# Side-chain replacements in a minibinder against a cytochrome c domain

The target is a cytochrome c domain-containing protein from Alphaproteobacteria.

Target sequence: MLTLLPFAGARAAAGDVNAGREKARLCAPCHGQNGISSRPGIPSLAGQRDQFLQWQLVFFRSGRRPNPVMVPILAKLSDRDIRDLGAYFASLPPNTQPAATRPDEALRARGQAIVAQHHCANCHTDSFRGERAAASLANQRQDYLVKALTDYRSAARPSVGVAAMTEAASGLSDDDIAAIATYLAMLGPAGR

Starting minibinder: MSEDNYIEEIGDGLRLKARPDNKAAVEFVRKLKKLGLSKSDILYFFDEVREDFPNSEFGTLELK

Computed backbone of the complex, before any changes:
Amino acid sequence: MLTLLPFAGARAAAGDVNAGREKARLCAPCHGQNGISSRPGIPSLAGQRDQFLQWQLVFFRSGRRPNPVMVPILAKLSDRDIRDLGAYFASLPPNTQPAATRPDEALRARGQAIVAQHHCANCHTDSFRGERAAASLANQRQDYLVKALTDYRSAARPSVGVAAMTEAASGLSDDDIAAIATYLAMLGPAGR
Amino acid sequence: MSEDNYIEEIGDGLRLKARPDNKAAVEFVRKLKKLGLSKSDILYFFDEVREDFPNSEFGTLELK
């Protein structure tokens, strides 16, 4: 568990949820009005961890996380915009509906076993709702989870800090990734 | 309170004030630099996690 900032001097960087709501209008056509995406390949942002979101926005803005759609949209965001957007999306109710077609139980069970074997919950927490820079994964779109894990495995997507996802993903086969993504996308509110 | 780790721009590089043995803070900044992030983005990332690293009363590290 990462240490929170209990009595350090106040960070000037705290985001404003209300300002973030206004700025998030730019995001809604793709990510959903409530931050829950119905578009293939486009992740839900509702309930995502604030610090994780901010770091991804900086990676996109800088071009270090390449994406021909996201990078131009985010290139002009100020640091304040990034803090506000992170705060806003983190304040939204997360998706609690399974985000995948229900495959056979064998695939879901295989994903559950791989996730346990690799100790993914040590960083993403037992509910897979994440904390700090470790993403919320529960009920994320299955197709997006496949893409994200594939991009980490190939190092096309950078990672830093306690969640070294490029290292964590480096040994996963395509079949492992499909199983993990299926399991995580099908979690309900109770983390099942 | 002014005892926190910090990072500043110096010419083309960055200076991290940390204990000589604060390997986690040094490695974090080095990973960000290796990713090709700008100095201002490195400062943003470091500011987000500044309090996760133990403070140092001594030592300065310059990163090129």

Every structure and outcome here reflects a computational prediction of the interface, not a laboratory measurement.

## 1. Phe45→Leu

What does Phe45→Leu do to binding, with the starting minibinder as the baseline?

Prediction: It leaves binding about the same.

Phe45, in the binder's second helix, rests against target Trp55, Val58, Phe59 and Val160. Leucine keeps all but Val160, while binder Asp52 gains packing against target Arg132. A smaller hydrophobic side chain seems sufficient, but with no advantage to it, the baseline keeps Phe45.

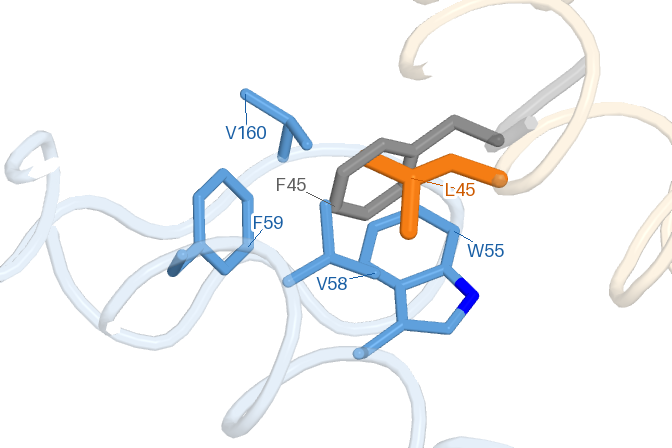
Phe45→Leu beside target Trp55, Val58, Phe59 and Val160, with the old side chain gray, the new one orange and target residues blue. Only one of the repeated predictions is pictured each time, with dashes for its possible hydrogen bonds; the text follows the consensus of the predictions, so the two can differ.

## 2. Asp52→Trp

Does the Asp52→Trp variant bind more or less avidly than the baseline?

Prediction: Less avidly.

Asp52, also in the binder's second helix, forms a salt bridge with target Arg132. With tryptophan, the binder cannot be placed reliably. Trading a complementary charge for a bulky neutral ring is a likely cause.

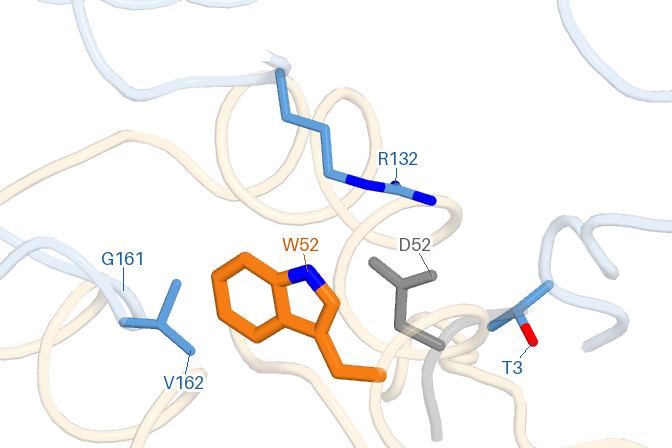
Asp52→Trp with target Thr3, Arg132, Gly161 and Val162.

## 3. Phe28→His

If Phe28→His goes into the binder, is the complex more or less stable?

Prediction: Less stable.

From the binder's first helix, Phe28 lies against target Trp55, Val160 and Gly161. The histidine variant has no dependable docked position. Its more polar ring probably suits this largely nonpolar patch poorly.

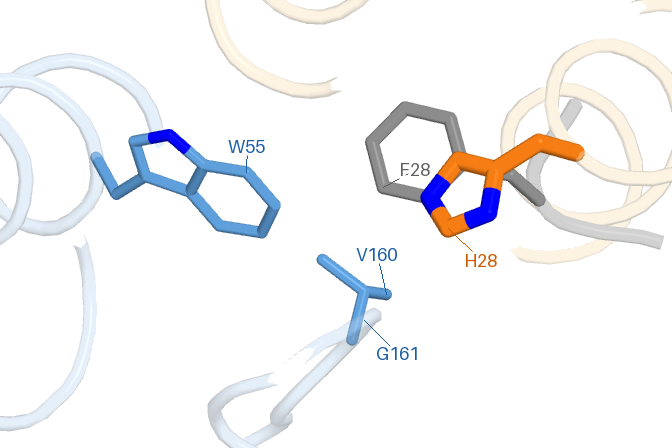
Phe28→His with target Trp55, Val160 and Gly161.

## 4. Phe28→Gly

How does Phe28→Gly affect binding?

Prediction: It impairs binding.

Glycine removes the side chain that meets target Trp55, Val160 and Gly161, and the binder's placement becomes uncertain. Lost hydrophobic contact may be responsible, and glycine's flexibility could also loosen the first helix.

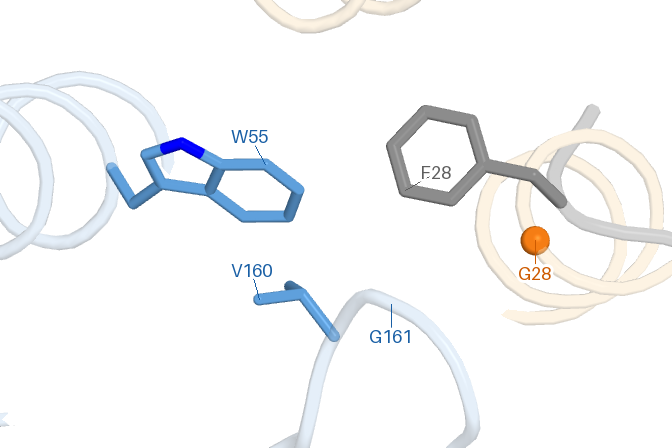
Phe28→Gly with target Trp55, Val160 and Gly161.

## 5. Leu35→Pro and Glu51→Ser

Does a variant with Leu35→Pro and Glu51→Ser bind more or less avidly?

Prediction: Less avidly.

Leu35, in the binder's first helix, touches target Phe59 and Pro158, while Glu51, in its second, has no consistent partner. No convincing arrangement emerges for the variant. Proline lacks the backbone hydrogen-bond donor a helix relies on, making it a suspect, but the two effects cannot be separated.

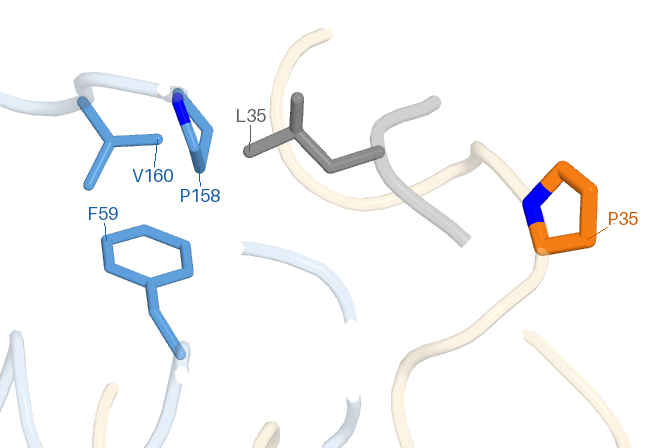
Leu35→Pro overlaid on the baseline's pose, with target Phe59, Pro158 and Val160.

## 6. Asp41→Ser and Glu51→Tyr

With Asp41→Ser and Glu51→Tyr, is the complex more or less stable?

Prediction: Less stable.

In the binder's second helix, Asp41 contacts target Val58 and forms a salt bridge with Arg61, whereas binder Glu51 makes no lasting contact. The variant's docking is unresolved. Serine cannot supply the charge pairing, which may matter, though the tyrosine could contribute too.

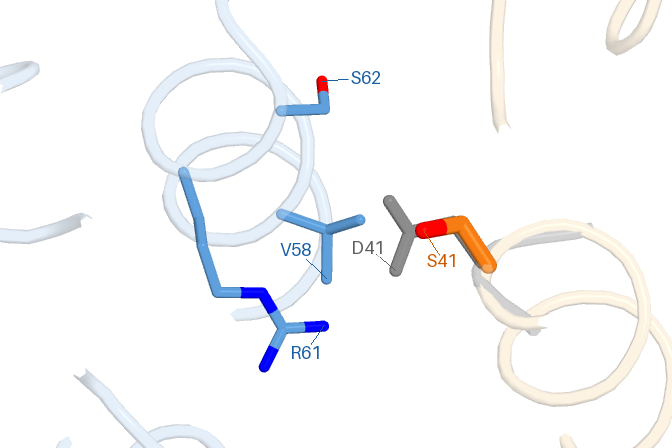
Asp41→Ser overlaid on the baseline's pose, with target Val58, Arg61 and Ser62.

## 7. Tyr44→Leu and Asp47→Asn

What do Tyr44→Leu and Asp47→Asn together do to binding?

Prediction: They impair binding.

Both sit in the binder's second helix. Tyr44 hydrogen-bonds to target Gln54 and leans on Val58 and Ile82, while binder Asp47 only grazes target Arg11. The variant cannot be positioned with confidence. Leucine lacks tyrosine's reach and hydroxyl, a plausible explanation, although neither replacement is tested alone.

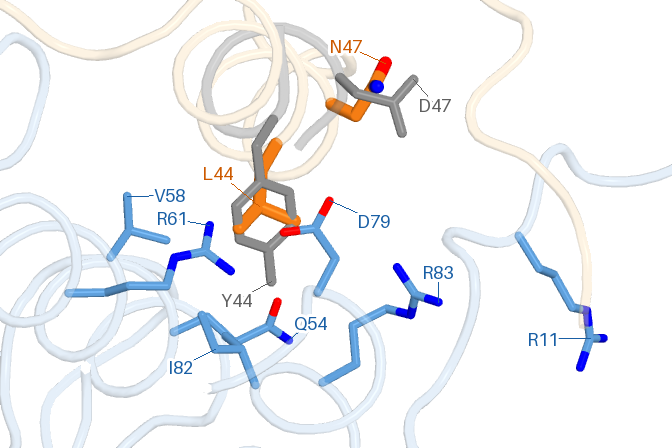
Tyr44→Leu and Asp47→Asn with target residues including Arg11, Gln54, Val58 and Ile82.

## 8. Glu48→Leu

Does the Glu48→Leu variant bind more or less avidly than the baseline?

Prediction: Far more avidly.

Glu48, in the binder's second helix, lies against target Trp55. Leucine keeps that contact and adds target Gln51 and Gln54. The binder also shifts: its Leu32 reaches target Trp55, its Tyr44 reaches target Arg83, and its Phe45 leaves target Val160.

Burying a charge without a partner is costly because it must shed water, so a nonpolar side chain probably fits this spot better. This variant becomes the baseline.

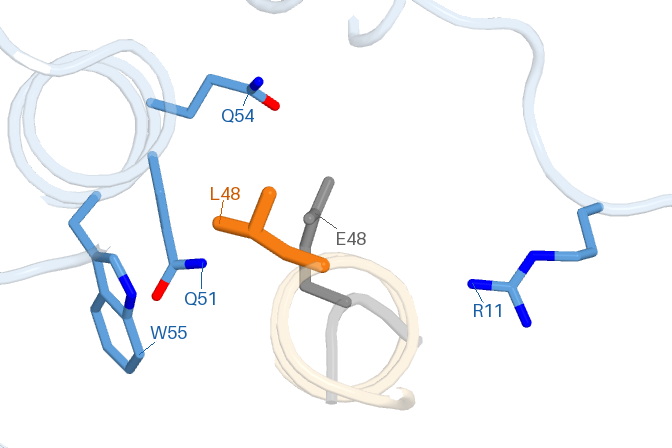
Glu48→Leu with target Arg11, Gln51, Gln54 and Trp55.

## 9. Leu48→Phe

If Leu48→Phe goes into the binder, is the complex more or less stable?

Prediction: Far less stable.

Leucine nestles against target Gln51, Gln54 and Trp55, but phenylalanine leaves the binder without a trustworthy placement. Both are hydrophobic, so the larger, rigid ring probably fits the space poorly. Leu48 stays.

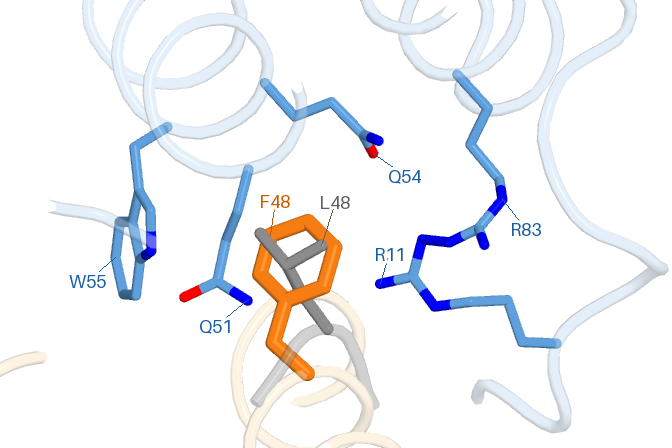
Leu48→Phe with target Arg11, Gln51, Gln54, Trp55 and Arg83.

## 10. Asp41→Glu and Phe45→Asp

How do Asp41→Glu and Phe45→Asp affect binding?

Prediction: They impair it greatly.

Binder Asp41 touches target Val58 and pairs with Arg61, close to the target's negatively charged Asp79. Binder Phe45 covers target Trp55, Val58 and Phe59. The variant has no well-defined binding mode. Putting a charge on that hydrophobic patch seems the harsher change, but lengthening the acid at position 41 could also hurt.

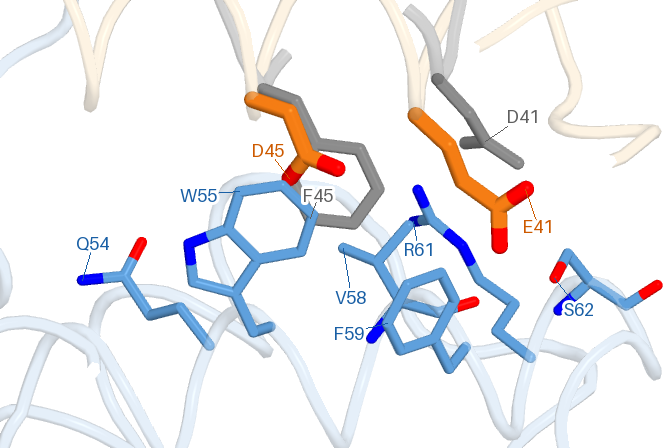
Phe45→Asp and Asp41→Glu overlaid on the baseline's pose, with target residues including Trp55, Val58, Phe59 and Arg61.

## 11. Gly59→Leu

Does the binder hold the target more or less avidly with Gly59→Leu?

Prediction: More avidly.

Binder position 59 lies in a loop, where neither residue makes a persistent target contact. Elsewhere, binder Arg50 no longer sits close to the like-charged target Arg11. That might ease repulsion, but the contacts offer no direct explanation for leucine's effect. Leu59 joins Leu48 in the baseline.

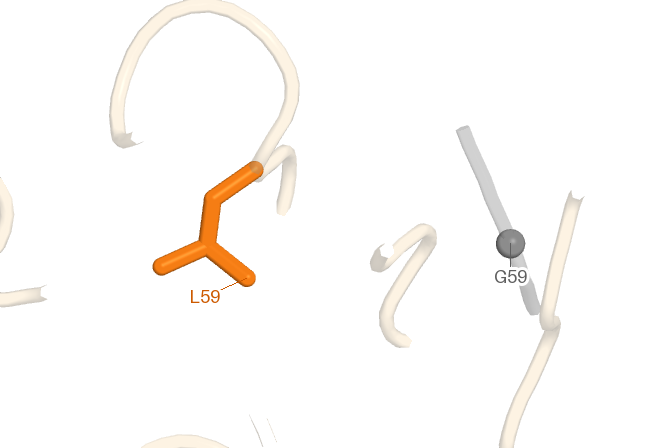
Gly59→Leu, with the previous binder overlaid on the new pose and no target residue near enough to draw.

## 12. Phe28→Leu and Phe45→Leu

With Phe28→Leu and Phe45→Leu, is the complex more or less stable?

Prediction: More stable.

Binder position 28 keeps target Val160 but loses Trp55. Binder position 45 keeps target Trp55 and Val58 but loses Phe59. A hydrogen bond from binder Asp47 to the backbone of target Ala12 also disappears.

These losses do not explain the gain. Phe45→Leu alone is neutral in variant 1, but against a different baseline, so the credit stays with the pair. Both replacements are carried forward.

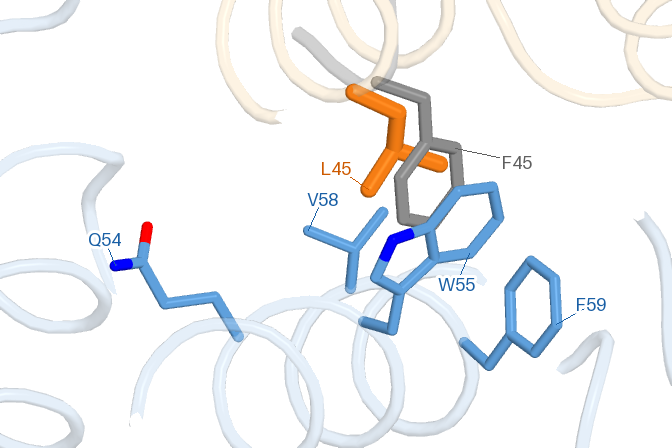
Phe45→Leu with target Gln54, Trp55, Val58 and Phe59.

## 13. Leu48→Ala

What does Leu48→Ala do to binding?

Prediction: It impairs binding.

In this baseline, Leu48 presses against target Gln51 and Gln54. Alanine merely brushes those residues and Trp55, and binder Val49 loses target Gln51. Binder Leu28 gains target Trp55, while binder Leu45 gains target Phe59 and a backbone hydrogen bond to Trp55. These additions apparently cannot make up for the shorter side chain, and Leu48 stays.

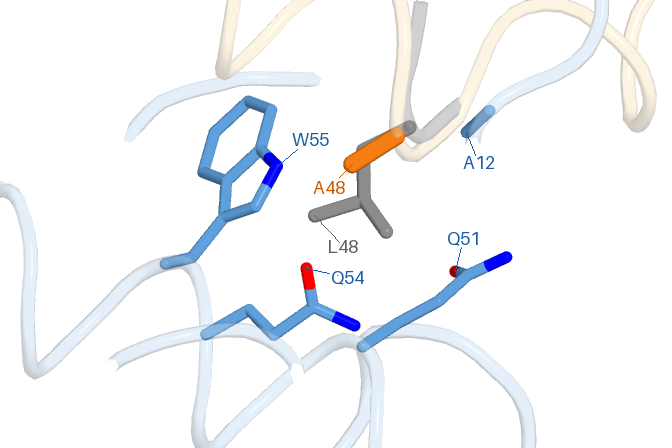
Leu48→Ala with target Ala12, Gln51, Gln54 and Trp55.

## 14. Leu35→Lys and Glu51→Trp

Does a variant with Leu35→Lys and Glu51→Trp bind more or less avidly?

Prediction: Far less avidly.

Lysine keeps Leu35's contact with target Pro158, adding Phe59 and a backbone hydrogen bond to Arg64. Binder Glu51 by now packs against target Arg11 and forms a salt bridge with it; tryptophan retains only the packing. Binder Leu28 gains target Gly161, and binder Leu32 loses target Val160.

The broken salt bridge, a positive charge beside nonpolar residues, or both could explain the drop. The baseline is unchanged.

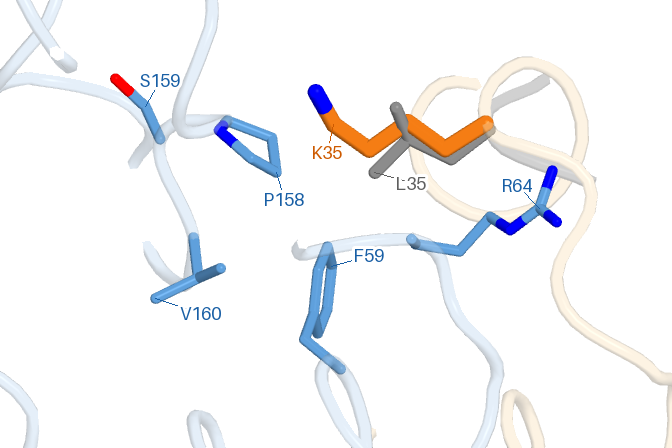
Leu35→Lys with target Phe59, Arg64, Pro158, Ser159 and Val160.

## 15. Asp47→Ile

If Asp47→Ile goes into the binder, is the complex more or less stable?

Prediction: Less stable.

Both side chains rest on Ala12 in a target loop, so the contacts leave the difference unexplained. An acid may simply be more at home near target Arg11. The baseline keeps Asp47.

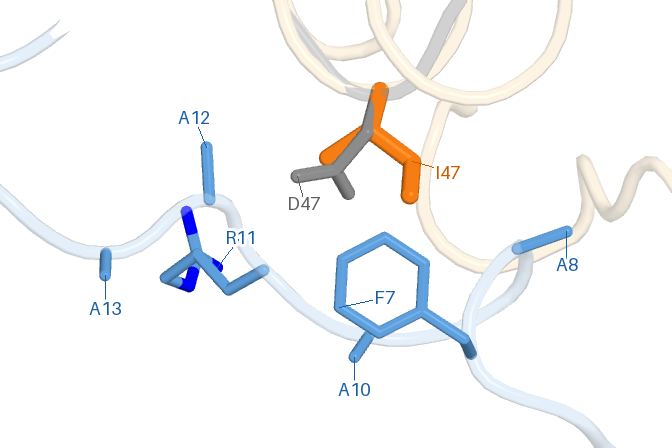
Asp47→Ile with target residues including Ala10, Arg11, Ala12 and Ala13.

## What this target wants from a binder

The best design is variant 12, carrying Phe28→Leu, Phe45→Leu, Glu48→Leu and Gly59→Leu. It is predicted to bind far better than the start, with a confidently modelled interface.

Final sequence: MSEDNYIEEIGDGLRLKARPDNKAAVELVRKLKKLGLSKSDILYLFDLVREDFPNSEFLTLELK

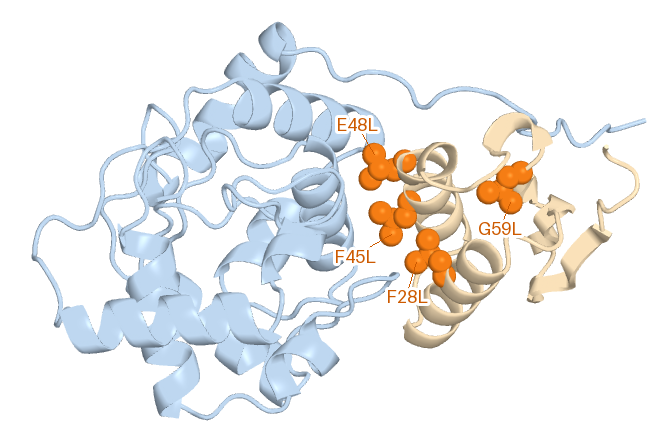
The whole final complex, with the target pale blue, the binder pale orange and side chains that differ from the start as orange spheres.

The predictions favor a hydrophobic binder face, built from leucines 28, 32, 35, 37 and 45 plus Val49, over target Trp55, Val58, Phe59, Pro158 and Val160. The clearest preference is at binder position 48, where leucine against target Gln51 and Gln54 outperforms charged, larger and smaller alternatives. Leucine is also favored at binder position 59, for no evident interface reason.

Around that face, the favored design keeps salt bridges from binder Asp41, Glu51 and Asp52 to target Arg61, Arg11 and Arg132, respectively. It also retains binder Asp47 and Tyr44, the latter hydrogen-bonded to target Gln54. Support for positions 35, 41, 44 and 51 is less direct, since they change only in pairs, and positions 32, 37 and 49 are never varied.

The predictions argue against histidine or glycine at binder position 28, bulky hydrophobic replacements for Asp47 or Asp52, and phenylalanine at 48. More tentatively, they discourage proline in the first helix and charges at positions 35 and 45.